The starting design is a 118-residue nanobody that lies against a largely helical face of its target, an XRE family transcriptional regulator from Hyphomicrobiales. Every structure and outcome here comes from computation, with nothing measured in an experiment.

Target sequence: MLTTGNQLRAARGLVAMAQEALAAAAGVHVNTIRKMEAHAAGVITSPAHIVLKVQLALEAAGVEFLNHGRPGVRLQGGQSRHEGGESHDQA

Starting design: EVQLVESGGGLVQPGRSLTLSCAASGFTVSDYHTGWYRQAPGKQRELVAAIIGGQTVEADSVKGRFTISRDNAKNSIYLQMNSLRPEDTALYYCARGSSSGGYGLVVWGQGTQVTVSS

Predicted structure:
């Protein structure tokens, strides 16, 4: 599950999403993403439903959140990654 | 095998209503996080609404206008879309997330087109 600001920043990096793009995909304001990432190594304190919206948007973009005692992020295997912002790199 | 089949899309006038349906097979909808996403031409896919552990979430842009629901007996999820606007025009996808307690692989339907136009 998404828990720290750095985990959020790493997940955005994996799918090459700017903060504004993630905010749009999650249906939240960009300041919400900025506040969540500002926690850095600390735990995100945003309301649970806001964290879930952001997490769902990143999972839809191809991110898997890891939580087996070692929080992390990776790209999903076995699913095609579809994100408009990254498709431009392949043209 | 897991399948999600969306239906109910179409061409509607601004201010009107539309109900999207998603029939699921190969899994029980109440055991998974499920939701609706949309993608307009030239834009990224975005969350519209989801059901997570008996709770619902909605994107800020559709809050108060769209309502997600689930019918466990029909193994289906629905999106009631009211007060439709031209910016709601998109291909709408039903999706299954991971089972309870986690977020994992997303399984997508093929999508149903909604076009809001005069």
């Amino acid at each position: 599950m998404l828990t720290t600001g750095n985990q959020l920043r790493a997940a955005r990096g994996l799918v090459a999403m700017a903060q504004e793009a993630l905010a749009a995909a999650a249906g939240v304001h960009v300041n919400t993403i900025r506040k969540m990432e500002a926690h850095a190594a600390g735990v995100i304190t945003s309301p649970a439903h806001i964290v879930l919206k952001v997490q769902l948007a990143l999972e839809a973009a191809g991110v898997e959140f890891l939580n087996h005692g070692r929080p992390g992020v990776r790209l999903q295997g076995g699913q095609s990654r579809h994100e408009g912002g990254e498709s431009h790199d392949q043209a | 095998e897991v399948q999600l089949v969306e239906s109910g899309g179409g061409l509607v006038q601004p201010g009107r209503s539309l109900t999207l349906s998603c029939a699921a097979s190969g899994f029980t909808v109440s055991d998974y996080h499920t939701g609706w996403y949309r993608q307009a031409p030239g834009k990224q896919r975005e969350l519209v609404a989801a059901i997570i552990g008996g709770q619902t979430v909605e994107a800020d842009s559709v809050k108060g206008r769209f309502t997600i629901s689930r019918d466990n007996a029909k193994n289906s999820i629905y999106l009631q879309m009211n007060s439709l606007r031209p910016e709601d025009t998109a291909l709408y996808y039903c999706a299954r997330g991971s089972s309870s307690g986690g977020y994992g692989l997303v399984v997508w339907g093929q999508g149903t087109q909604v076009t809001v136009s005069s």

Residues are numbered sequentially along each chain, without an antibody scheme. The binder's framework supplies much of the contact: Q44 and E46 meet target A21 and A25, L47 rests on target K53 and L56, and Y37 and W108 cover target A60. Binder D60 forms a salt bridge with target K53. CDR2 sits by target H49 to L56, and CDR3 reaches target Q76 and Q79.

## Step 1: S98P

Q: Binder S98, in CDR3, has no lasting target contact. Is binding lost with S98P?

A: No, predicted binding is preserved. The proline rests against target E59 without a clear benefit, so serine stays.

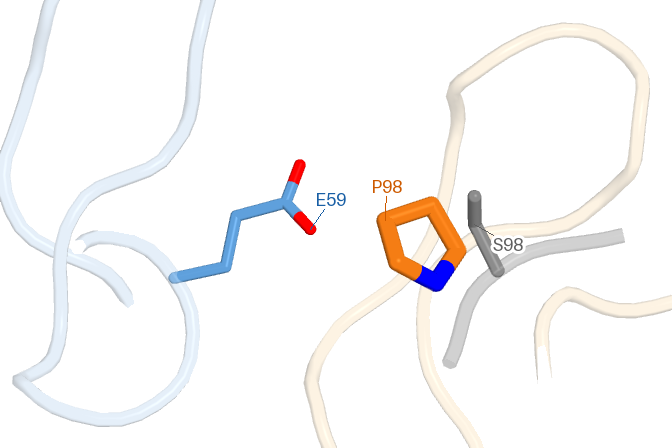
S98P beside target E59, with the old side chain gray, the new one orange and target residues blue. Here and below, any dashes link polar atoms that lie close in one sampled model; the text follows the consensus of the predictions, so the two can differ.

## Step 2: A50M and V106Q

Q: Binder A50 (CDR2) grazes target L56, and V106 (CDR3) brushes target E59, A60 and Q76. Is A50M with V106Q a help, a hindrance or neither?

A: A major hindrance to predicted binding. No reliable bound arrangement emerges. The longer side chains may crowd the interface, but their effects cannot be separated.

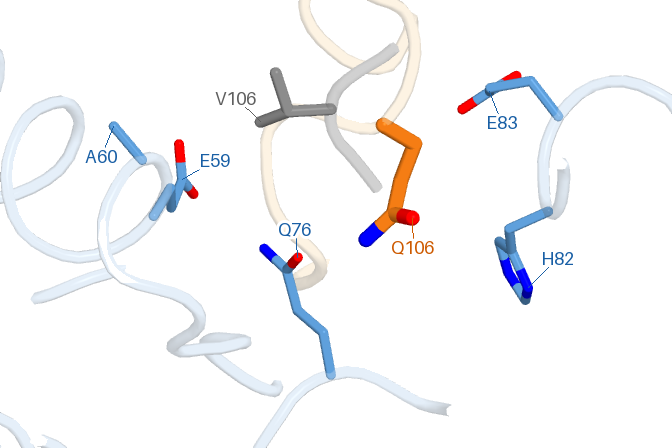
V106Q with target E59, A60, Q76, H82 and E83.

## Step 3: V57A and Y103G

Q: Binder V57 (CDR2) lies against target H49 and K53, while Y103 (CDR3) has no regular partner. True or false: V57A with Y103G strengthens binding.

A: False; predicted binding gets weaker. The binder's placement becomes uncertain. Alanine may cover too little of the target helix, though neither change is tested alone.

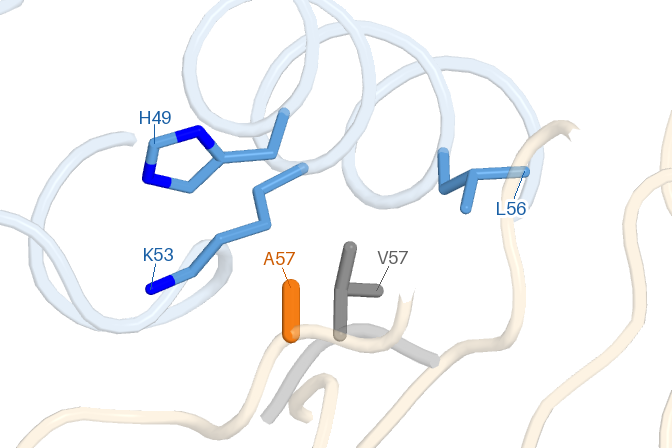
V57A with target H49, K53 and L56.

## Step 4: V106H

Q: Binder V106 only skims target E59, A60 and Q76. Relative to the running best, would V106H be expected to raise or lower binding?

A: Neither; it would likely leave binding unchanged. Histidine leans on target E59 and A60 and hydrogen-bonds to the E59 backbone, but these contacts bring no clear gain, and valine stays.

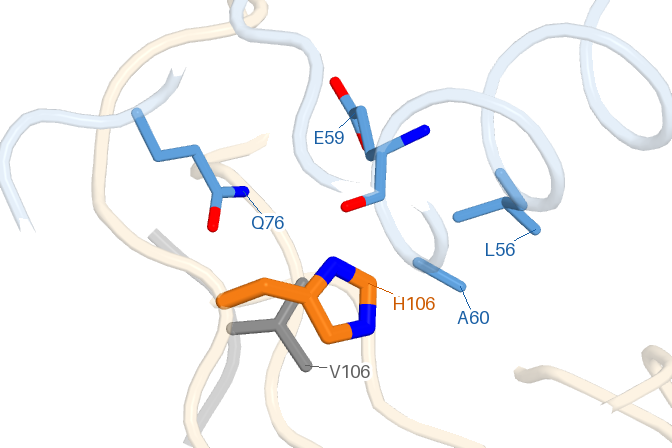
V106H with target L56, E59, A60 and Q76.

## Step 5: Y103V and G104M

Q: In CDR3, Y103 holds no steady contact and G104 just reaches target Q76. Is binding lost with Y103V and G104M?

A: Yes, predicted binding declines sharply. There is no dependable pose to inspect. A branched residue followed by the loss of glycine may restrict how the loop bends.

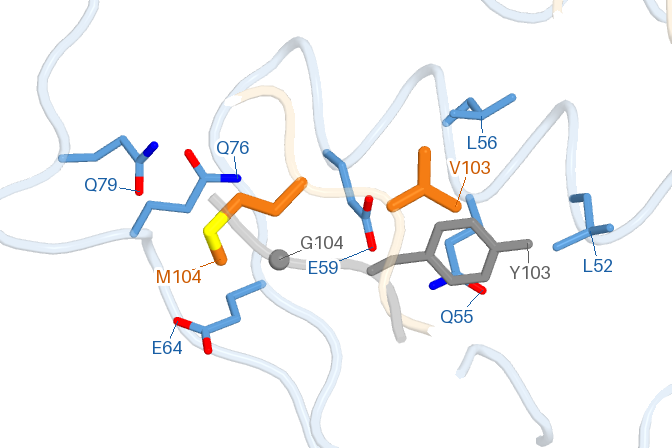
Y103V and G104M with target residues including E59, E64 and Q76.

## Step 6: V106A

Q: Binder V106 lightly touches target E59, A60 and Q76. What is the verdict on V106A: help, hindrance or neither?

A: A hindrance, by prediction. The pose is left in doubt. Alanine may be too small to support the loop against the target.

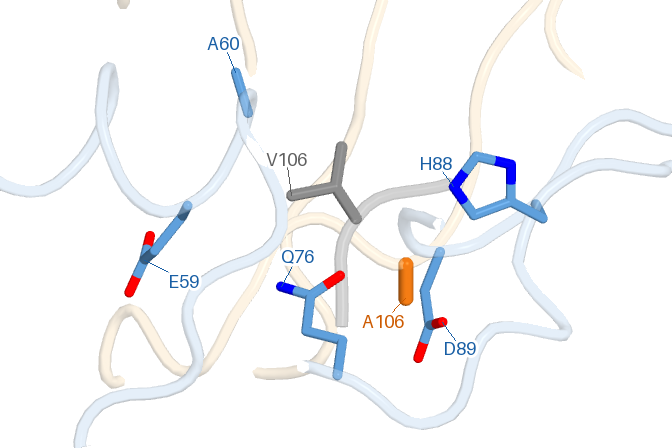
V106A with target E59, A60, Q76, H88 and D89.

## Step 7: Y103G and V106T

Q: Binder Y103 lacks a steady partner, and V106 grazes target E59, A60 and Q76. True or false: Y103G with V106T strengthens binding.

A: True, predicted binding improves, and both changes enter the running best. T106 hydrogen-bonds to target Q76 through side chain and backbone. G103 brushes target E64, to which the binder's G104 backbone now bonds. Threonine offers a hydroxyl on a valine-like shape, and glycine may free the loop, so either could contribute.

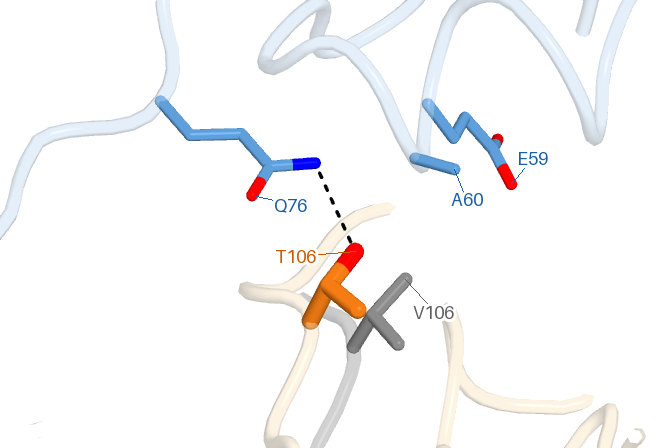
V106T with target E59, A60 and Q76.

## Step 8: G104I and L105P

Q: The binder's G104 backbone bonds to target E64, and L105 rests on target Q76 and G77. Would G104I with L105P raise or lower binding?

A: Lower it greatly, the prediction says. No trustworthy pose results. Both replacements limit backbone freedom and may distort CDR3.

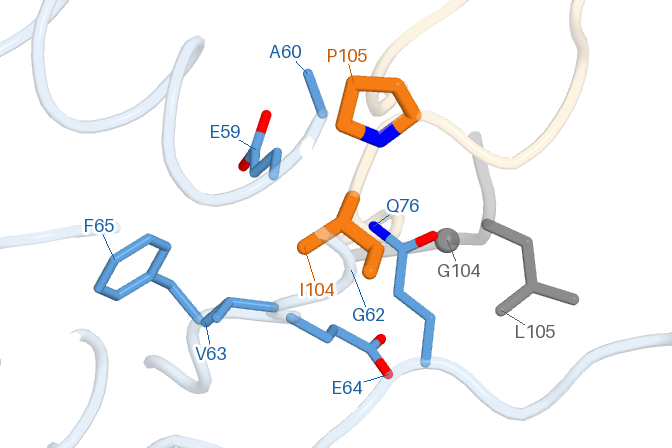
G104I and L105P laid onto the earlier design's pose, with target residues including E59, E64 and Q76.

## Step 9: E58Y and L105P

Q: Binder E58 (CDR2) bonds through its backbone to target K53, and L105 meets target Q76 and G77. Is binding lost with E58Y and L105P?

A: Yes, computed binding falls steeply. The binder cannot be placed with confidence. Suspicion falls on the rigid proline shared with step 8, though it is never tested alone.

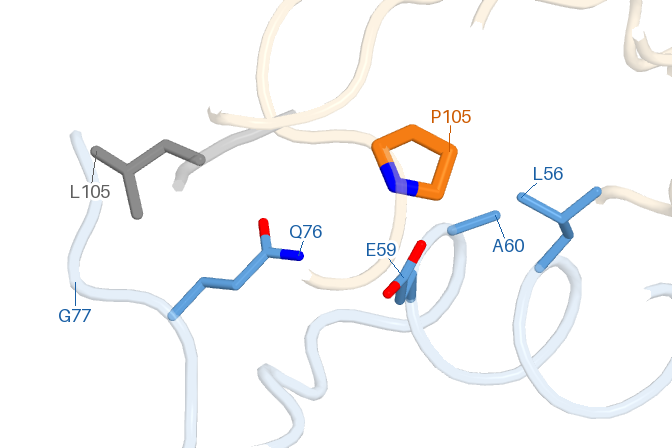
L105P laid onto the earlier design's pose, with target L56, E59, A60, Q76 and G77.

## Step 10: I52R

Q: Binder I52, in CDR2, presses against target L52 and L56. Does I52R help, hinder or do neither?

A: It helps predicted binding and joins the running best. Arginine makes no lasting target contact, but binder H33, in CDR1, now settles on target L52. The benefit may be indirect, and the contacts do not fully explain it.

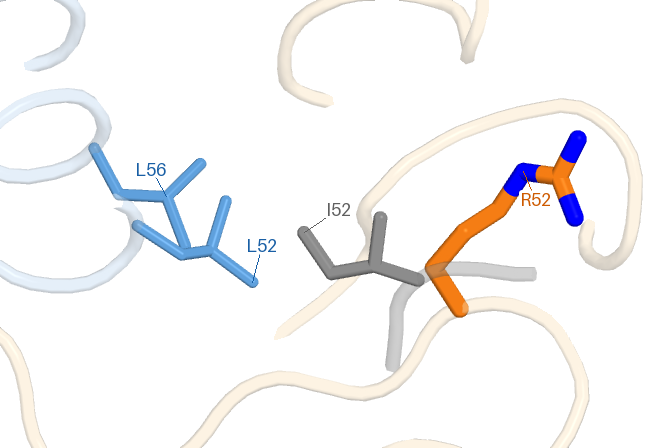
I52R with target L52 and L56.

## Step 11: E58Y

Q: Binder E58 holds target K53 by a backbone hydrogen bond. True or false: E58Y alone strengthens binding.

A: False; predicted binding is essentially unchanged, and glutamate stays. Tyrosine keeps the same backbone bond, so the side chain probably matters little. This also points toward L105P as the trouble in step 9.

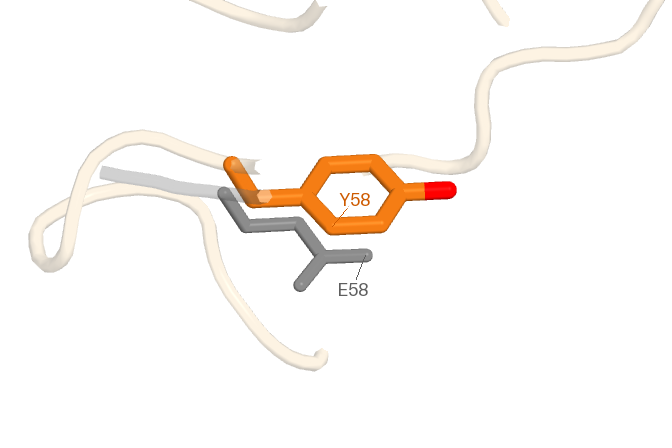
E58Y, with no target residue near enough to draw.

## Step 12: A50Y

Q: Binder A50 makes glancing contact with target L56. Relative to the running best, would A50Y raise or lower binding?

A: It is expected to lower it considerably. No convincing pose is found, perhaps because the ring needs more room than this site offers.

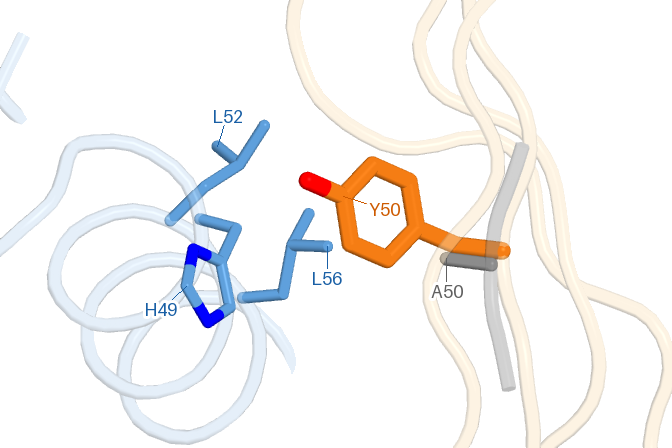
A50Y with target H49, L52 and L56.

## Step 13: G104H

Q: Binder G104 makes a backbone hydrogen bond to target E64. Is binding lost with G104H?

A: No, modelled binding holds, though the change is not kept. Histidine loses the bond and only brushes target E64 and Q76. Apparently neither that bond nor glycine is essential in this version of the loop.

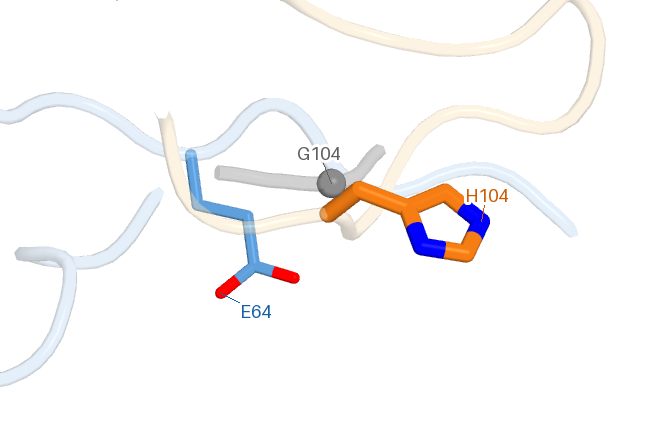
G104H with target E64.

## Step 14: S98D and T106V

Q: Binder S98 now hydrogen-bonds to target E59, and T106 bonds to target Q76 and the E59 backbone. What is the verdict on S98D with T106V?

A: A serious hindrance to predicted binding. D98 puts a negative charge beside target E59, while V106 touches that glutamate without threonine's hydrogen bonds. Repulsion and lost bonds may both contribute.

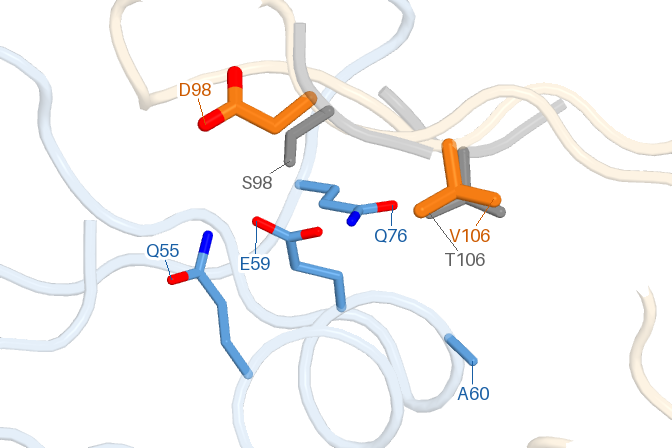
T106V and S98D with target Q55, E59, A60 and Q76.

## Step 15: A59Q and S98A

Q: Binder A59 (CDR2) skims target G27 and K53, and S98 bonds to target E59. True or false: A59Q with S98A strengthens binding.

A: False; predicted binding gets much weaker. Glutamine only grazes target A26, G27 and K53, and A98 loses the hydrogen bond. Binder H33 and D60 also lose their close fit against target L52 and G27, respectively, so the damage may be spread across the interface.

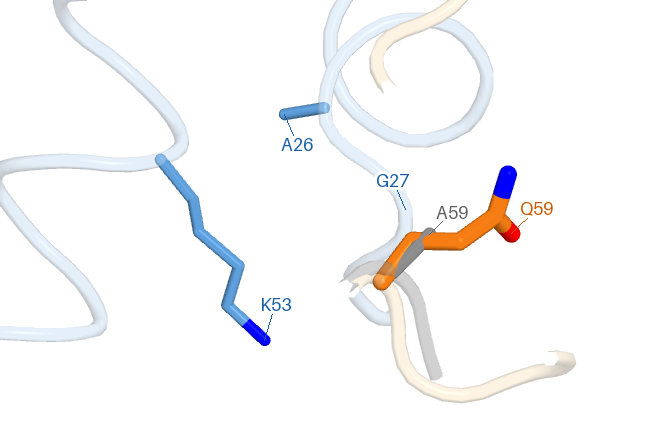
A59Q with target A26, G27 and K53.

## Step 16: A50F

Q: Binder A50 scarcely reaches target L56. Would A50F be expected to raise or lower binding?

A: Lower it, most likely by a lot. The ring does rest on target L56, and binder Y37 gains a bond to that residue's backbone, but T106 loses its bond to the target E59 backbone. As with tyrosine, bulk here may disturb the wider fit.

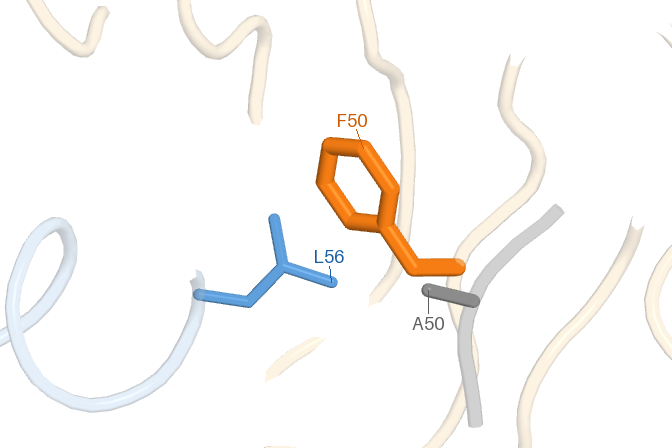
A50F with target L56.

## Step 17: L105V

Q: Binder L105 lies against target Q76. Is binding lost with L105V?

A: No, predicted binding is preserved, and leucine stays. The pose shifts: V105 meets target E59 and A60 and bonds through its backbone to Q76. The binder's G102 backbone bonds to target E59 and F65, and G104 switches from target E64 to E59. Binder S98 loses its bond to target E59, and H33 leaves target L56, so gains and losses seem to cancel.

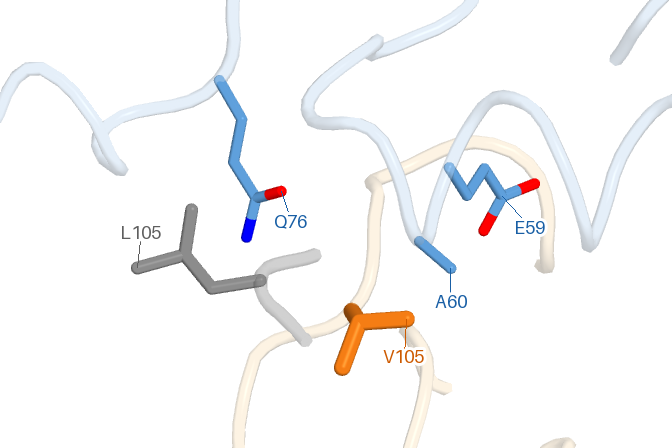
L105V with target E59, A60 and Q76, the old binder laid onto the new pose.

## Step 18: V57Q

Q: Binder V57 nestles against target H49, L52 and K53. Is V57Q a help, a hindrance or neither?

A: A large hindrance, by prediction. The bound arrangement becomes unreliable. A longer, polar side chain probably suits this patch less well than compact, nonpolar valine.

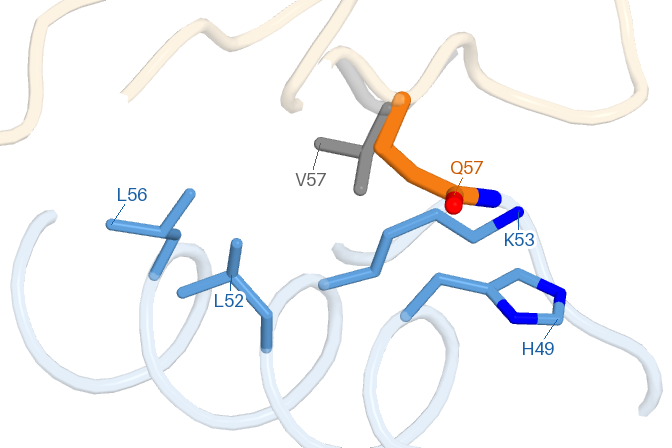
V57Q laid onto the earlier design's pose, with target H49, L52, K53 and L56.

## Step 19: A59H

Q: Binder A59 has only faint contact with target G27 and K53. True or false: A59H strengthens binding.

A: True, predicted binding improves, and the change is kept. Histidine hydrogen-bonds to the target A24 backbone and lies against target G27. Glycine leaves the backbone exposed, which may suit a flat, polar ring better than the flexible glutamine of step 15.

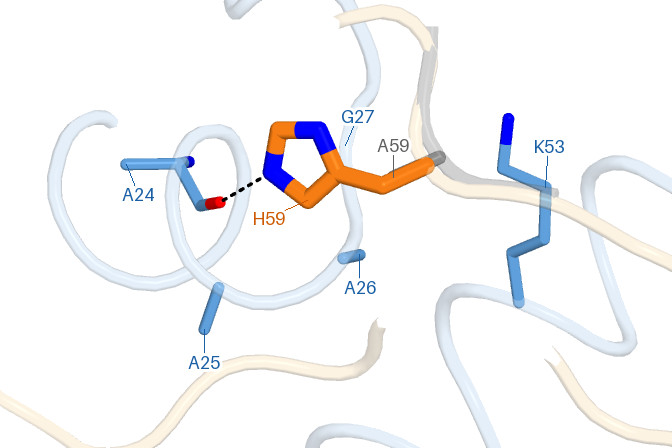
A59H with target A24, A25, A26, G27 and K53.

## The overall best

The best design carries I52R, A59H, Y103G and V106T. It is predicted to bind far better than the start, with a confidently modelled interface.

Final design: EVQLVESGGGLVQPGRSLTLSCAASGFTVSDYHTGWYRQAPGKQRELVAAIRGGQTVEHDSVKGRFTISRDNAKNSIYLQMNSLRPEDTALYYCARGSSSGGGGLTVWGQGTQVTVSS

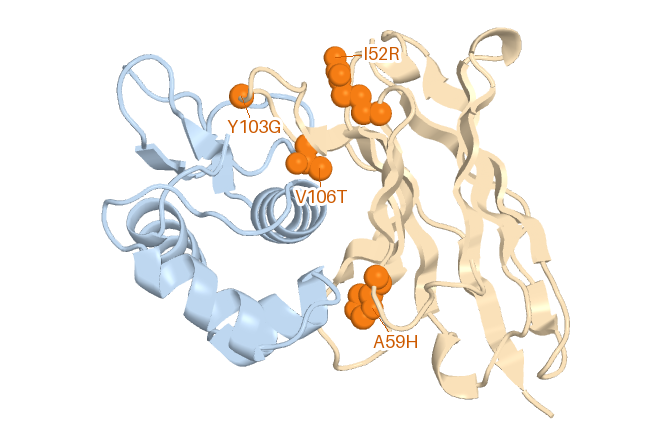
The whole final complex, with the target pale blue, the binder pale orange and side chains that differ from the start as orange spheres.

## What this target wants

The predictions favor nonpolar cover for target L52, L56 and A60, supplied by binder H33, Y37, L47, V57 and W108. Backbone bonds from binder L47, E58 and D60, together with the D60 salt bridge to target K53, are present at both start and finish. The framework is never varied, so its role is inferred from contacts alone.

In CDR2, the favored residues are a small alanine at 50, a compact valine at 57 and a histidine at 59 that reaches the target backbone. Arginine beats isoleucine at 52, perhaps indirectly. In CDR3, the predictions favor glycine at 103 paired with threonine at 106, with the small polar side chains at 98 and 106 bonding to target E59 and Q76. E58Y, G104H and L105V are tolerated without gain.

The predictions argue against aromatic rings at binder position 50, glutamine at 57 and alanine at 106. Proline at 105 and a negative charge at 98 also look unfavorable, although that evidence comes only from paired changes.